Engineer: The target is a Mei2-like C-terminal RNA recognition motif domain-containing protein from Perkinsus olseni: MSPIALQTPVAAEIGPTPRGGVTTWMMRNVPSRYTQGELMQEISLAGFEGRFDFFYLPLDRVSMANAGNCFINFTTAEDASEFFDFFAGRVLGRFGSRKVVEVVPAAIQGLPI

The starting antibody Fv is: VH: EVKLHQSGAELVNPGASVKISCKAPGYSLIFHLIEWVKQRPGHGLEWIGEIDQLFGETNYNEKFKDKATFTADTSSNTAYMQLSSLTSDDSAVYYCAKSLFHYWGQGTTVTVSS VL: DIELTQSPSSMYASLGERVTITCKASQDIDDKLNWFQQKPGKSPKTLIYHAEYLNDGVPSRFSGSGSGQDYSLIISSLEFEDMGIYYCLQSYEKPWTFGGGTKLELK

Predicted structure:
């Protein structure tokens, strides 16, 4: 996986940290036919290209379909908040799926080693 | 920080139409899924439907498909709900919301005179 | 359509009391259950999403639990500001549907 470089925010933020400072989301209920590349492309085309530095859609080894959960880390809490605001309650565009995706905090926050 | 602002209260005659606006000043709603909700005393909250202008889709609750019409205006970054053929049953507070109801407008009271 | 049945429809409780409000779905909704608080004259406010996740800015005395068809909202120690009406919402399949509400009043 290649890291996506982003500029460090330079302005001091006034007020509370967006969505409690979460930078790592788990997107749940991903339709099983998505590959990691397809999902990453859809997220990038929604305006998030270059704004995340970790992306992982695990495969189920038996079916070789995705396991339904995607992990994504944003470089800033502001970008992570925008991702939540955009994707919470959406249906993804491929495969005629009616699955509503969910965005919840990942148990481990930040870029995994 | 997203704040949804709705148009003001409406007092209207039976049979007329009303158009409610939903906007987030300084924030474009055109690229977001916008939900519409009805609240009457004694009837709780009812989902009217939603508009997704980015993907060109609307979804209406079957109960409201002949009552509500959703539109949006890219030049003003505003989502709209039009209610038609108003009756006393349409007197309610109407809300817009986004991000699976994590953000709500302040509500628009529609009163249909009889 | 998925029906949500809230219980109780109304209740009285004392300051400091543990309060439990339940929401039963007509089918398994895979934890896609959300809780809202509405104070008089105000818009609803999200408390809990996806059954158990606390929304930003919501006091930690609120929690959610449950699975399948049966879900609960818990207020560990009631405060005066918690008076209002509580609604559940399922986000499993459209049309989105709300529970009938639970009015919480100070005893």
């Amino acid at each position: 996986m290649s890291p996506i470089a982003l500029q460090t925010p330079v302005a001091a933020e006034i007020g509370p940290t967006p969505r409690g400072g979460v930078t790592t989301w788990m997107m749940r209920n991903v339709p099983s036919r998505y590959t990691q590349g397809e999902l990453m492309q859809e997220i990038s085309l929604a305006g998030f290209e270059g704004r995340f530095d970790f992306f992982y859609l695990p495969l189920d080894r038996v079916s070789m379909a995705n396991a339904g959960n995607c992990f994504i880390n944003f470089t800033t809490a502001e970008d992570a908040s925008e991702f939540f605001d955009f994707f919470a309650g959406r249906v993804l565009g491929r495969f005629g799926s009616r699955k509503v995706v969910e965005v919840v905090p990942a148990a481990i926050q930040g870029l995994p080693i | 920080e997203v704040k949804l602002h709705q148009s003001g209260a409406e007092l209207v005659n039976p049979g007329a139409s009303v158009k409610i606006s939903c906007k987030a000043p300084g924030y474009s709603l055109i690229f977001h899924l916008i939900e519409w909700v009805k609240q009457r005393p004694g009837h709780g909250l009812e989902w009217i439907g939603e508009i997704d202008q980015l993907f060109g889709e609307t979804n209406y609750n079957e109960k409201f498909k002949d009552k509500a019409t959703f539109t949006a205006d890219t030049s003003s970054n505003t989502a709209y709900m039009q209610l038609s053929s108003l009756t006393s049953d349409d007197s309610a507070v109407y809300y817009c919301a986004k991000s699976l109801f994590h953000y709500w407008g302040q509500g628009t009271t529609v009163t249909v005179s009889s | 359509d998925i029906e949500l049945t809230q219980s109780p429809s109304s209740m009285y409780a004392s300051l400091g009391e543990r309060v439990t409000i339940t929401c039963k779905a007509s089918q398994d909704i895979d934890d896609k259950l959300n809780w809202f608080q509405q104070k008089p004259g105000k818009s609803p406010k999200t408390l809990i999403y996806h059954a158990e996740y606390l929304n930003d800015g919501v006091p930690s005395r609120f929690s959610g639990s449950g699975s399948g068809q049966d879900y609960s909202l818990i207020i560990s120690s009631l405060e005066f500001e918690d008076m209002g009406i509580y609604y559940c919402l399922q986000s499993y399949e459209k049309p989105w549907t709300f529970g009938g509400g639970t009015k919480l009043e100070l005893k």

Where do they meet?

Analyst: At the target's helical Phe84 to Phe86, the following loop with Arg90, a strand from Glu102 to Pro105, and nearby Arg19 and Arg28. Binder residues carry H: or L: and are numbered sequentially along each chain; target residues have no prefix. All structures and outcomes here are computed, with no lab measurement.

Engineer: H:Tyr103 hydrogen-bonds to Arg19 and Asp85, and L:Tyr49 rests against Phe84, Val104 and Pro105. Do tryptophan in place of H:Tyr103 and valine in place of L:Tyr49 damage the interface?

Analyst: Yes, predicted binding suffers badly, and no reliable pose emerges. Tryptophan lacks the hydroxyl and valine may be too short for that hydrophobic patch, but either could be responsible.

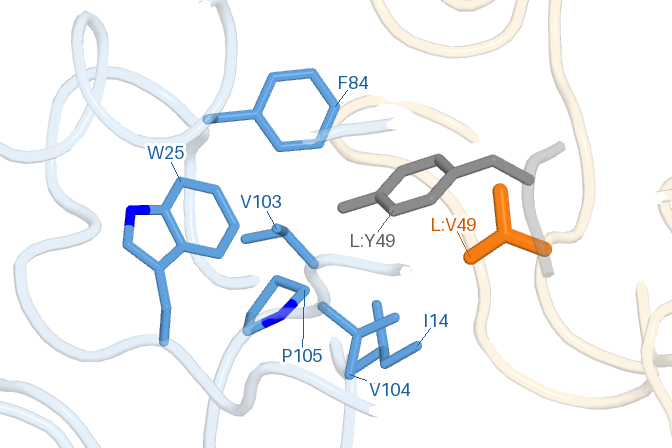
Valine in place of L:Tyr49 near Phe84, Val104 and Pro105, with the old side chain gray, the new orange and target residues blue. Only one of the repeated predictions is pictured each time, with dashes for its possible hydrogen bonds; the description keeps to bonds found in a majority of the models.

Engineer: H:Glu57 makes no lasting target contact. Is aspartate in place of H:Glu57 predicted to bind better?

Analyst: No, it is predicted comparable, so the start remains the working design. Aspartate keeps the charge and also stays clear of the target.

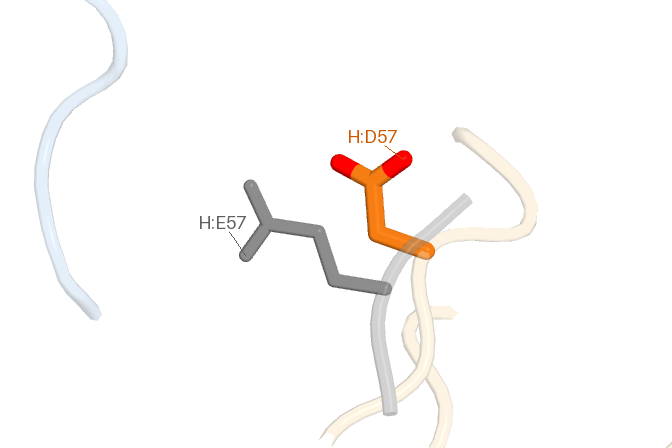
Aspartate in place of H:Glu57, with no target residue close enough to draw.

Engineer: H:Ser99 bonds to Asp85's backbone, L:Tyr49 covers Phe84, and L:Asp56 bonds to the backbone of Arg19 and Gly20. True or false: tyrosine in place of H:Ser99, isoleucine in place of L:Tyr49 and proline in place of L:Asp56 would favor binding.

Analyst: False; they are predicted to disfavor it strongly, leaving the pose uncertain. Crowding at H:99, a lost aromatic ring and lost hydrogen bonds are all plausible causes.

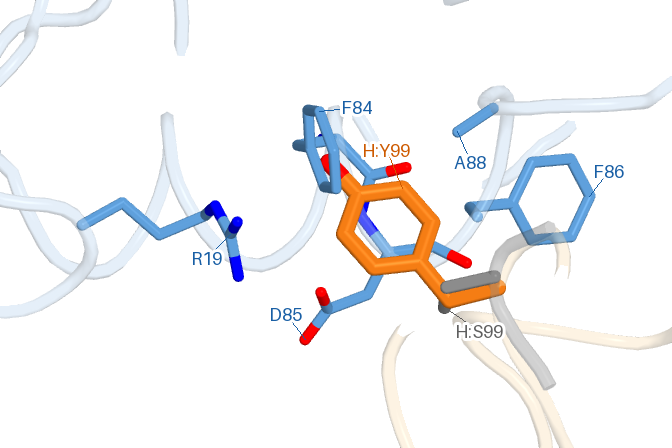
Tyrosine in place of H:Ser99, overlaid on the earlier pose near Phe84, Asp85 and Ala88.

Engineer: H:Asp52 forms a salt bridge with Arg90. Say we put threonine in place of H:Asp52. Gain, loss or no real change?

Analyst: A predicted loss, with no dependable pose. Threonine probably gives up the charge pairing without offering anything in return.

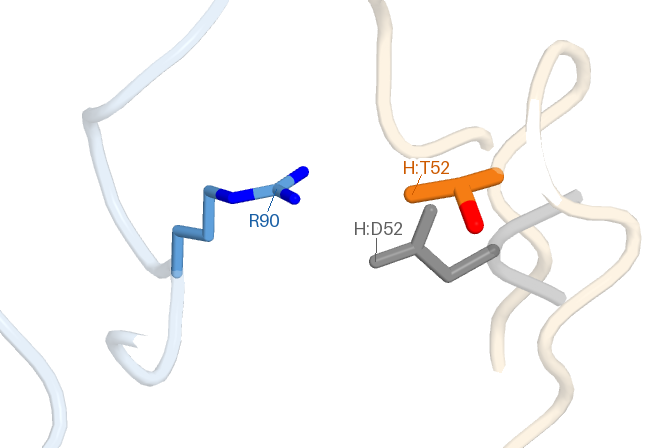
Threonine in place of H:Asp52, with Arg90.

Engineer: Back to H:Ser99, against Asp85. How does threonine in place of H:Ser99 stack up against the working design?

Analyst: Roughly level in the prediction, so serine stays. Threonine keeps the backbone bond and also touches Phe84, suggesting room for a methyl but little reward.

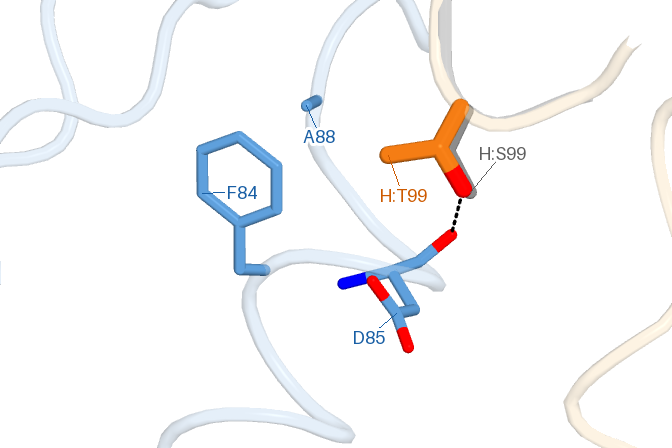
Threonine in place of H:Ser99 near Phe84, Asp85 and Ala88.

Engineer: H:Phe31's backbone bonds to Arg90, H:His102 touches Phe84, and L:Trp96 touches Val100. Do aspartate in place of H:Phe31, valine in place of H:His102 and tyrosine in place of L:Trp96 harm the interface?

Analyst: Yes, binding is expected to suffer greatly. Shrinking three aromatic side chains may remove too much packing, but without a trustworthy pose none can be singled out.

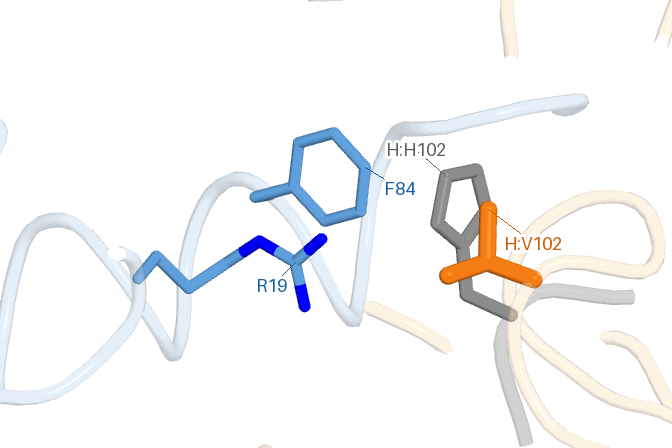
Valine in place of H:His102, overlaid on the earlier pose near Arg19 and Phe84.

Engineer: Given that backbone bond to Arg90, is glycine in place of H:Phe31 predicted to be the better binder?

Analyst: Yes, predicted better, and it becomes the working design. The bond survives, while L:His50 loses its hydrogen bonds to Arg28 and Glu102. These contacts don't explain the gain; perhaps the loop settles more easily without the ring.

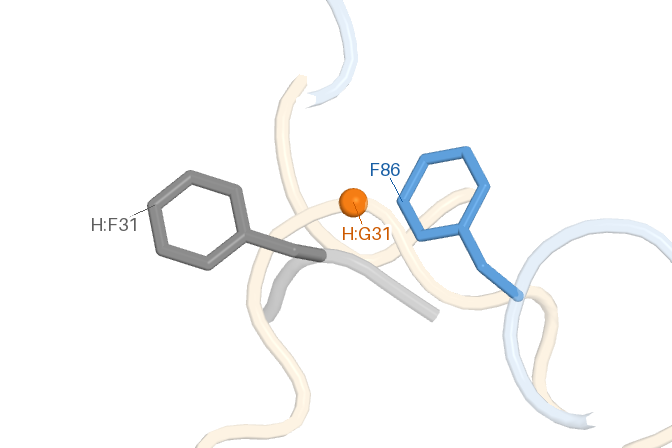
Glycine in place of H:Phe31, with Phe86.

Engineer: H:His32 lies against Phe86, H:Leu33 grazes Gly89 and Arg90, and H:Phe55 has no stable contact. True or false: tyrosine in place of H:His32, phenylalanine in place of H:Leu33 and leucine in place of H:Phe55 would favor binding.

Analyst: True, by the prediction, and all three carry forward. The pose shifts. H:Tyr32 hydrogen-bonds to Arg90 and Phe86's backbone, H:Phe33 covers Val91 and Val100, and H:Leu55 brushes Arg98. H:Gly31 now pairs backbone to backbone with Val91, and H:Ser99 switches from Asp85's backbone to Ala88's. Covering the valines plausibly helps, though the credit is shared.

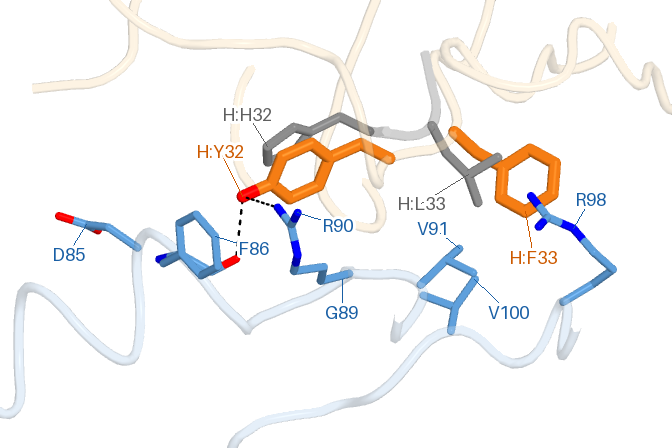
Tyrosine in place of H:His32 and phenylalanine in place of H:Leu33 near Phe86, Arg90, Val91 and Val100, with the old binder laid onto the new pose.

Engineer: H:Gly31 has that backbone pairing with Val91. Say we put asparagine in place of H:Gly31. Gain, loss or neither?

Analyst: A large predicted loss, with no convincing pose, so glycine stays. In these surroundings, a side chain may disturb the loop's fit.

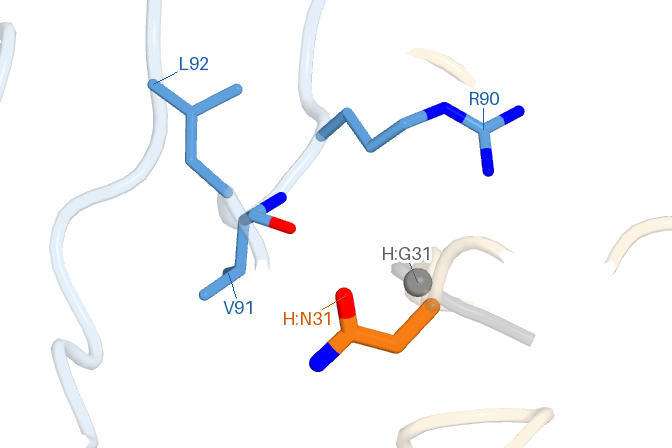
Asparagine in place of H:Gly31 near Arg90, Val91 and Leu92.

Engineer: H:Asp52 now forms its salt bridge with Arg98. How does leucine in place of H:Asp52 compare with the working design?

Analyst: It is predicted to come out ahead, and is kept. Leucine and H:Leu54 both settle against Val91, and H:Leu55 reaches Gly96, while H:Tyr32 leaves Gly89. Hydrophobic packing seems to outweigh the salt bridge. Threonine, tried in the earlier pose, is smaller and more polar.

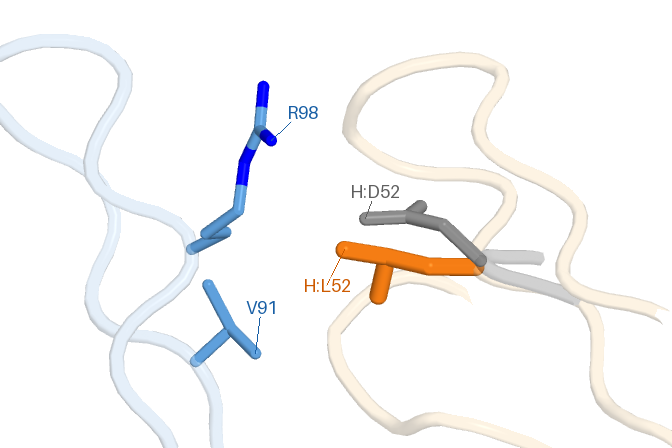
Leucine in place of H:Asp52 near Val91 and Arg98.

Engineer: H:Gly31 still pairs with Val91, and H:His102 touches Phe84. Do asparagine in place of H:Gly31 and isoleucine in place of H:His102 damage the interface?

Analyst: No, they likely benefit binding in the model, and both join the working design. Asparagine keeps the backbone pairing and adds hydrogen bonds to Arg90 and Val91's backbone, while isoleucine only skims Phe84. H:Tyr32 regains Gly89, and H:Leu100 trades Gly89 for Glu102. Since asparagine fared poorly before, its fit presumably depends on H:Leu52, H:Ile102 or both.

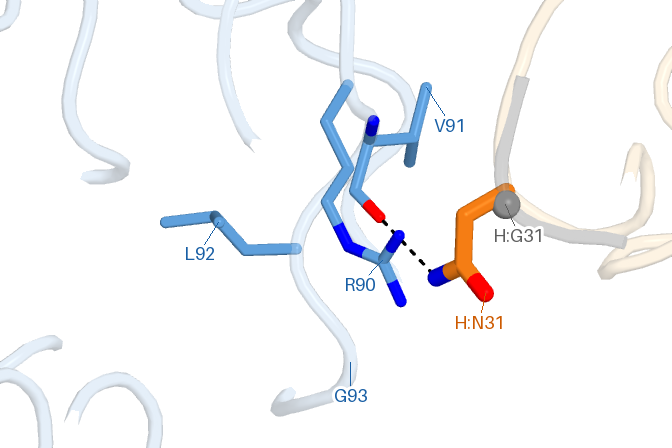
Asparagine in place of H:Gly31 near Arg90, Val91, Leu92 and Gly93.

Engineer: H:Leu55 lies against Gly96 and Arg98. Is tyrosine in place of H:Leu55 predicted to bind better?

Analyst: No, predicted comparable, so leucine stays. Tyrosine touches the same residues, and its ring and hydroxyl apparently add little.

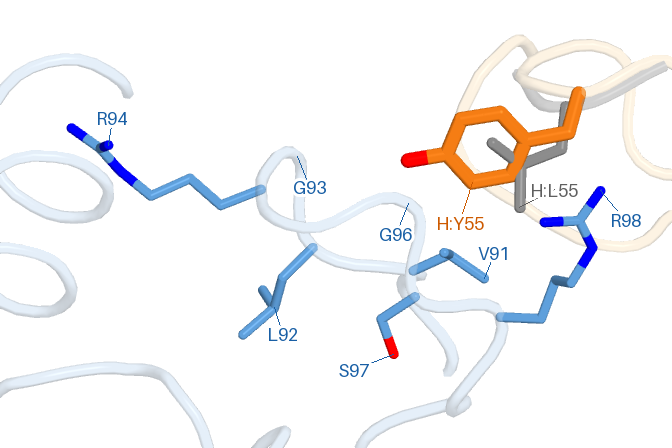
Tyrosine in place of H:Leu55 near Gly96, Ser97 and Arg98.

Engineer: H:Tyr32 bonds to Phe86 and Arg90, H:Leu55 meets Gly96 and Arg98, and L:Lys32 pairs with Glu102. True or false: glutamine in place of H:Tyr32, isoleucine in place of H:Leu55 and methionine in place of L:Lys32 would favor binding.

Analyst: False; predicted binding falls sharply and the pose is unresolved. Glutamine lacks the ring's flat surface and methionine cannot form a salt bridge, but the effects are inseparable.

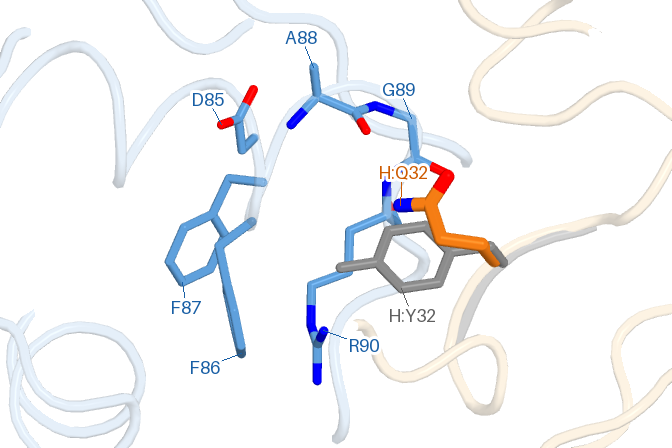
Glutamine in place of H:Tyr32, overlaid on the earlier pose near Phe86, Gly89 and Arg90.

Engineer: H:Ser99 bonds to Ala88's backbone, and L:Asp56 to Arg19's. Say we put threonine in place of H:Ser99 and leucine in place of L:Asp56. Gain, loss or no real change?

Analyst: A large predicted loss. Threonine keeps its bond and touches Gly89, but leucine leaves Arg19 for Ser81. H:Leu100 loses Val100 and Glu102, and H:Glu57 stops packing against Arg98. Losing the Arg19 anchor is a plausible cause, though threonine was only shown to be harmless in the earlier pose.

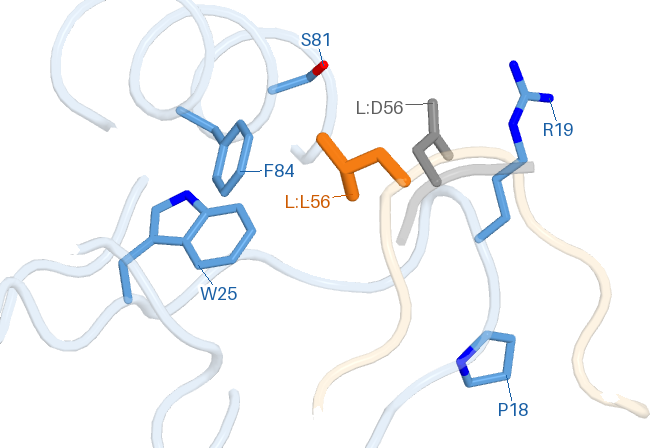
Leucine in place of L:Asp56 near Arg19, Ser81 and Phe84.

Engineer: H:Tyr32 bridges Phe86 and Arg90, H:Glu57 now forms a salt bridge with Arg98, and H:Tyr103 bonds to Asp85. How do isoleucine in place of H:Tyr32, tryptophan in place of H:Glu57 and threonine in place of H:Tyr103 stack up?

Analyst: Far behind the working design, as predicted. Isoleucine merely touches Arg90, tryptophan lies against Ser97 and Arg98, and threonine has no lasting contact. H:Tyr27 picks up Asp85 and Phe86, but H:Leu54 and H:Leu55 lose their packing. The new contacts probably cannot repay the lost polar bonds.

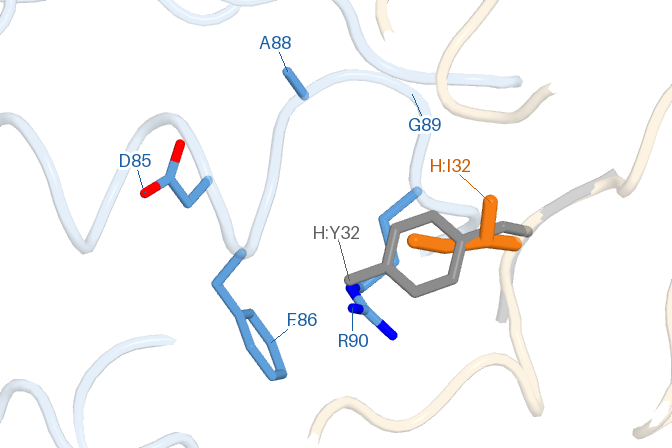
Isoleucine in place of H:Tyr32 near Phe86, Gly89 and Arg90.

Engineer: Which design is best overall?

Analyst: The one with H:Asn31, H:Tyr32, H:Phe33, H:Leu52, H:Leu55 and H:Ile102, which has a confident modelled interface and is predicted to bind far better than the start: VH: EVKLHQSGAELVNPGASVKISCKAPGYSLINYFIEWVKQRPGHGLEWIGEILQLLGETNYNEKFKDKATFTADTSSNTAYMQLSSLTSDDSAVYYCAKSLFIYWGQGTTVTVSS VL: DIELTQSPSSMYASLGERVTITCKASQDIDDKLNWFQQKPGKSPKTLIYHAEYLNDGVPSRFSGSGSGQDYSLIISSLEFEDMGIYYCLQSYEKPWTFGGGTKLELK

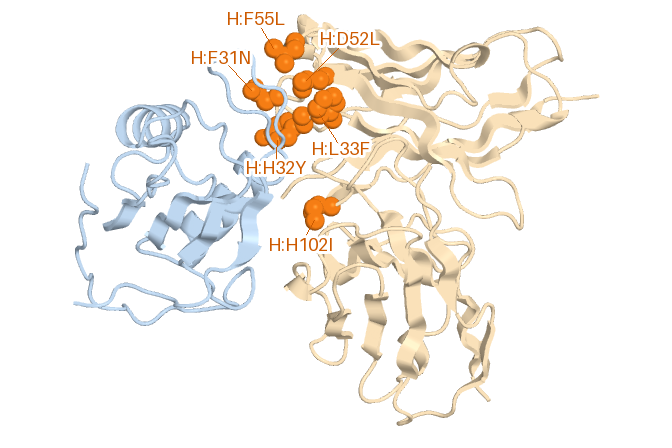
The whole final complex, target pale blue and binder pale orange, with side chains changed from the start as orange spheres.

Engineer: What does this target want from a binder?

Analyst: The predictions favor hydrophobic cover for Val91 and Val100, from H:Phe33, H:Leu52, H:Leu54 and H:Leu100, with leucine or tyrosine at H:55. Around that they favor polar partners: H:Tyr32 and, in this setting, H:Asn31 for Arg90, a small hydroxyl at H:99 for Ala88's backbone, H:Tyr103 for Asp85, H:Glu57 for Arg98, L:Lys32 for Glu102 and L:Asp56 for Arg19. L:Tyr49 and L:Tyr53 supply aromatic cover for Phe84, Val104 and Pro105.

They disfavor designs that replace H:Tyr32, H:Tyr103, L:Tyr49 or L:Asp56, though each was only changed alongside other edits. They also caution against assuming an edit transfers between designs, since asparagine at H:31 appears in both a large predicted loss and a predicted gain.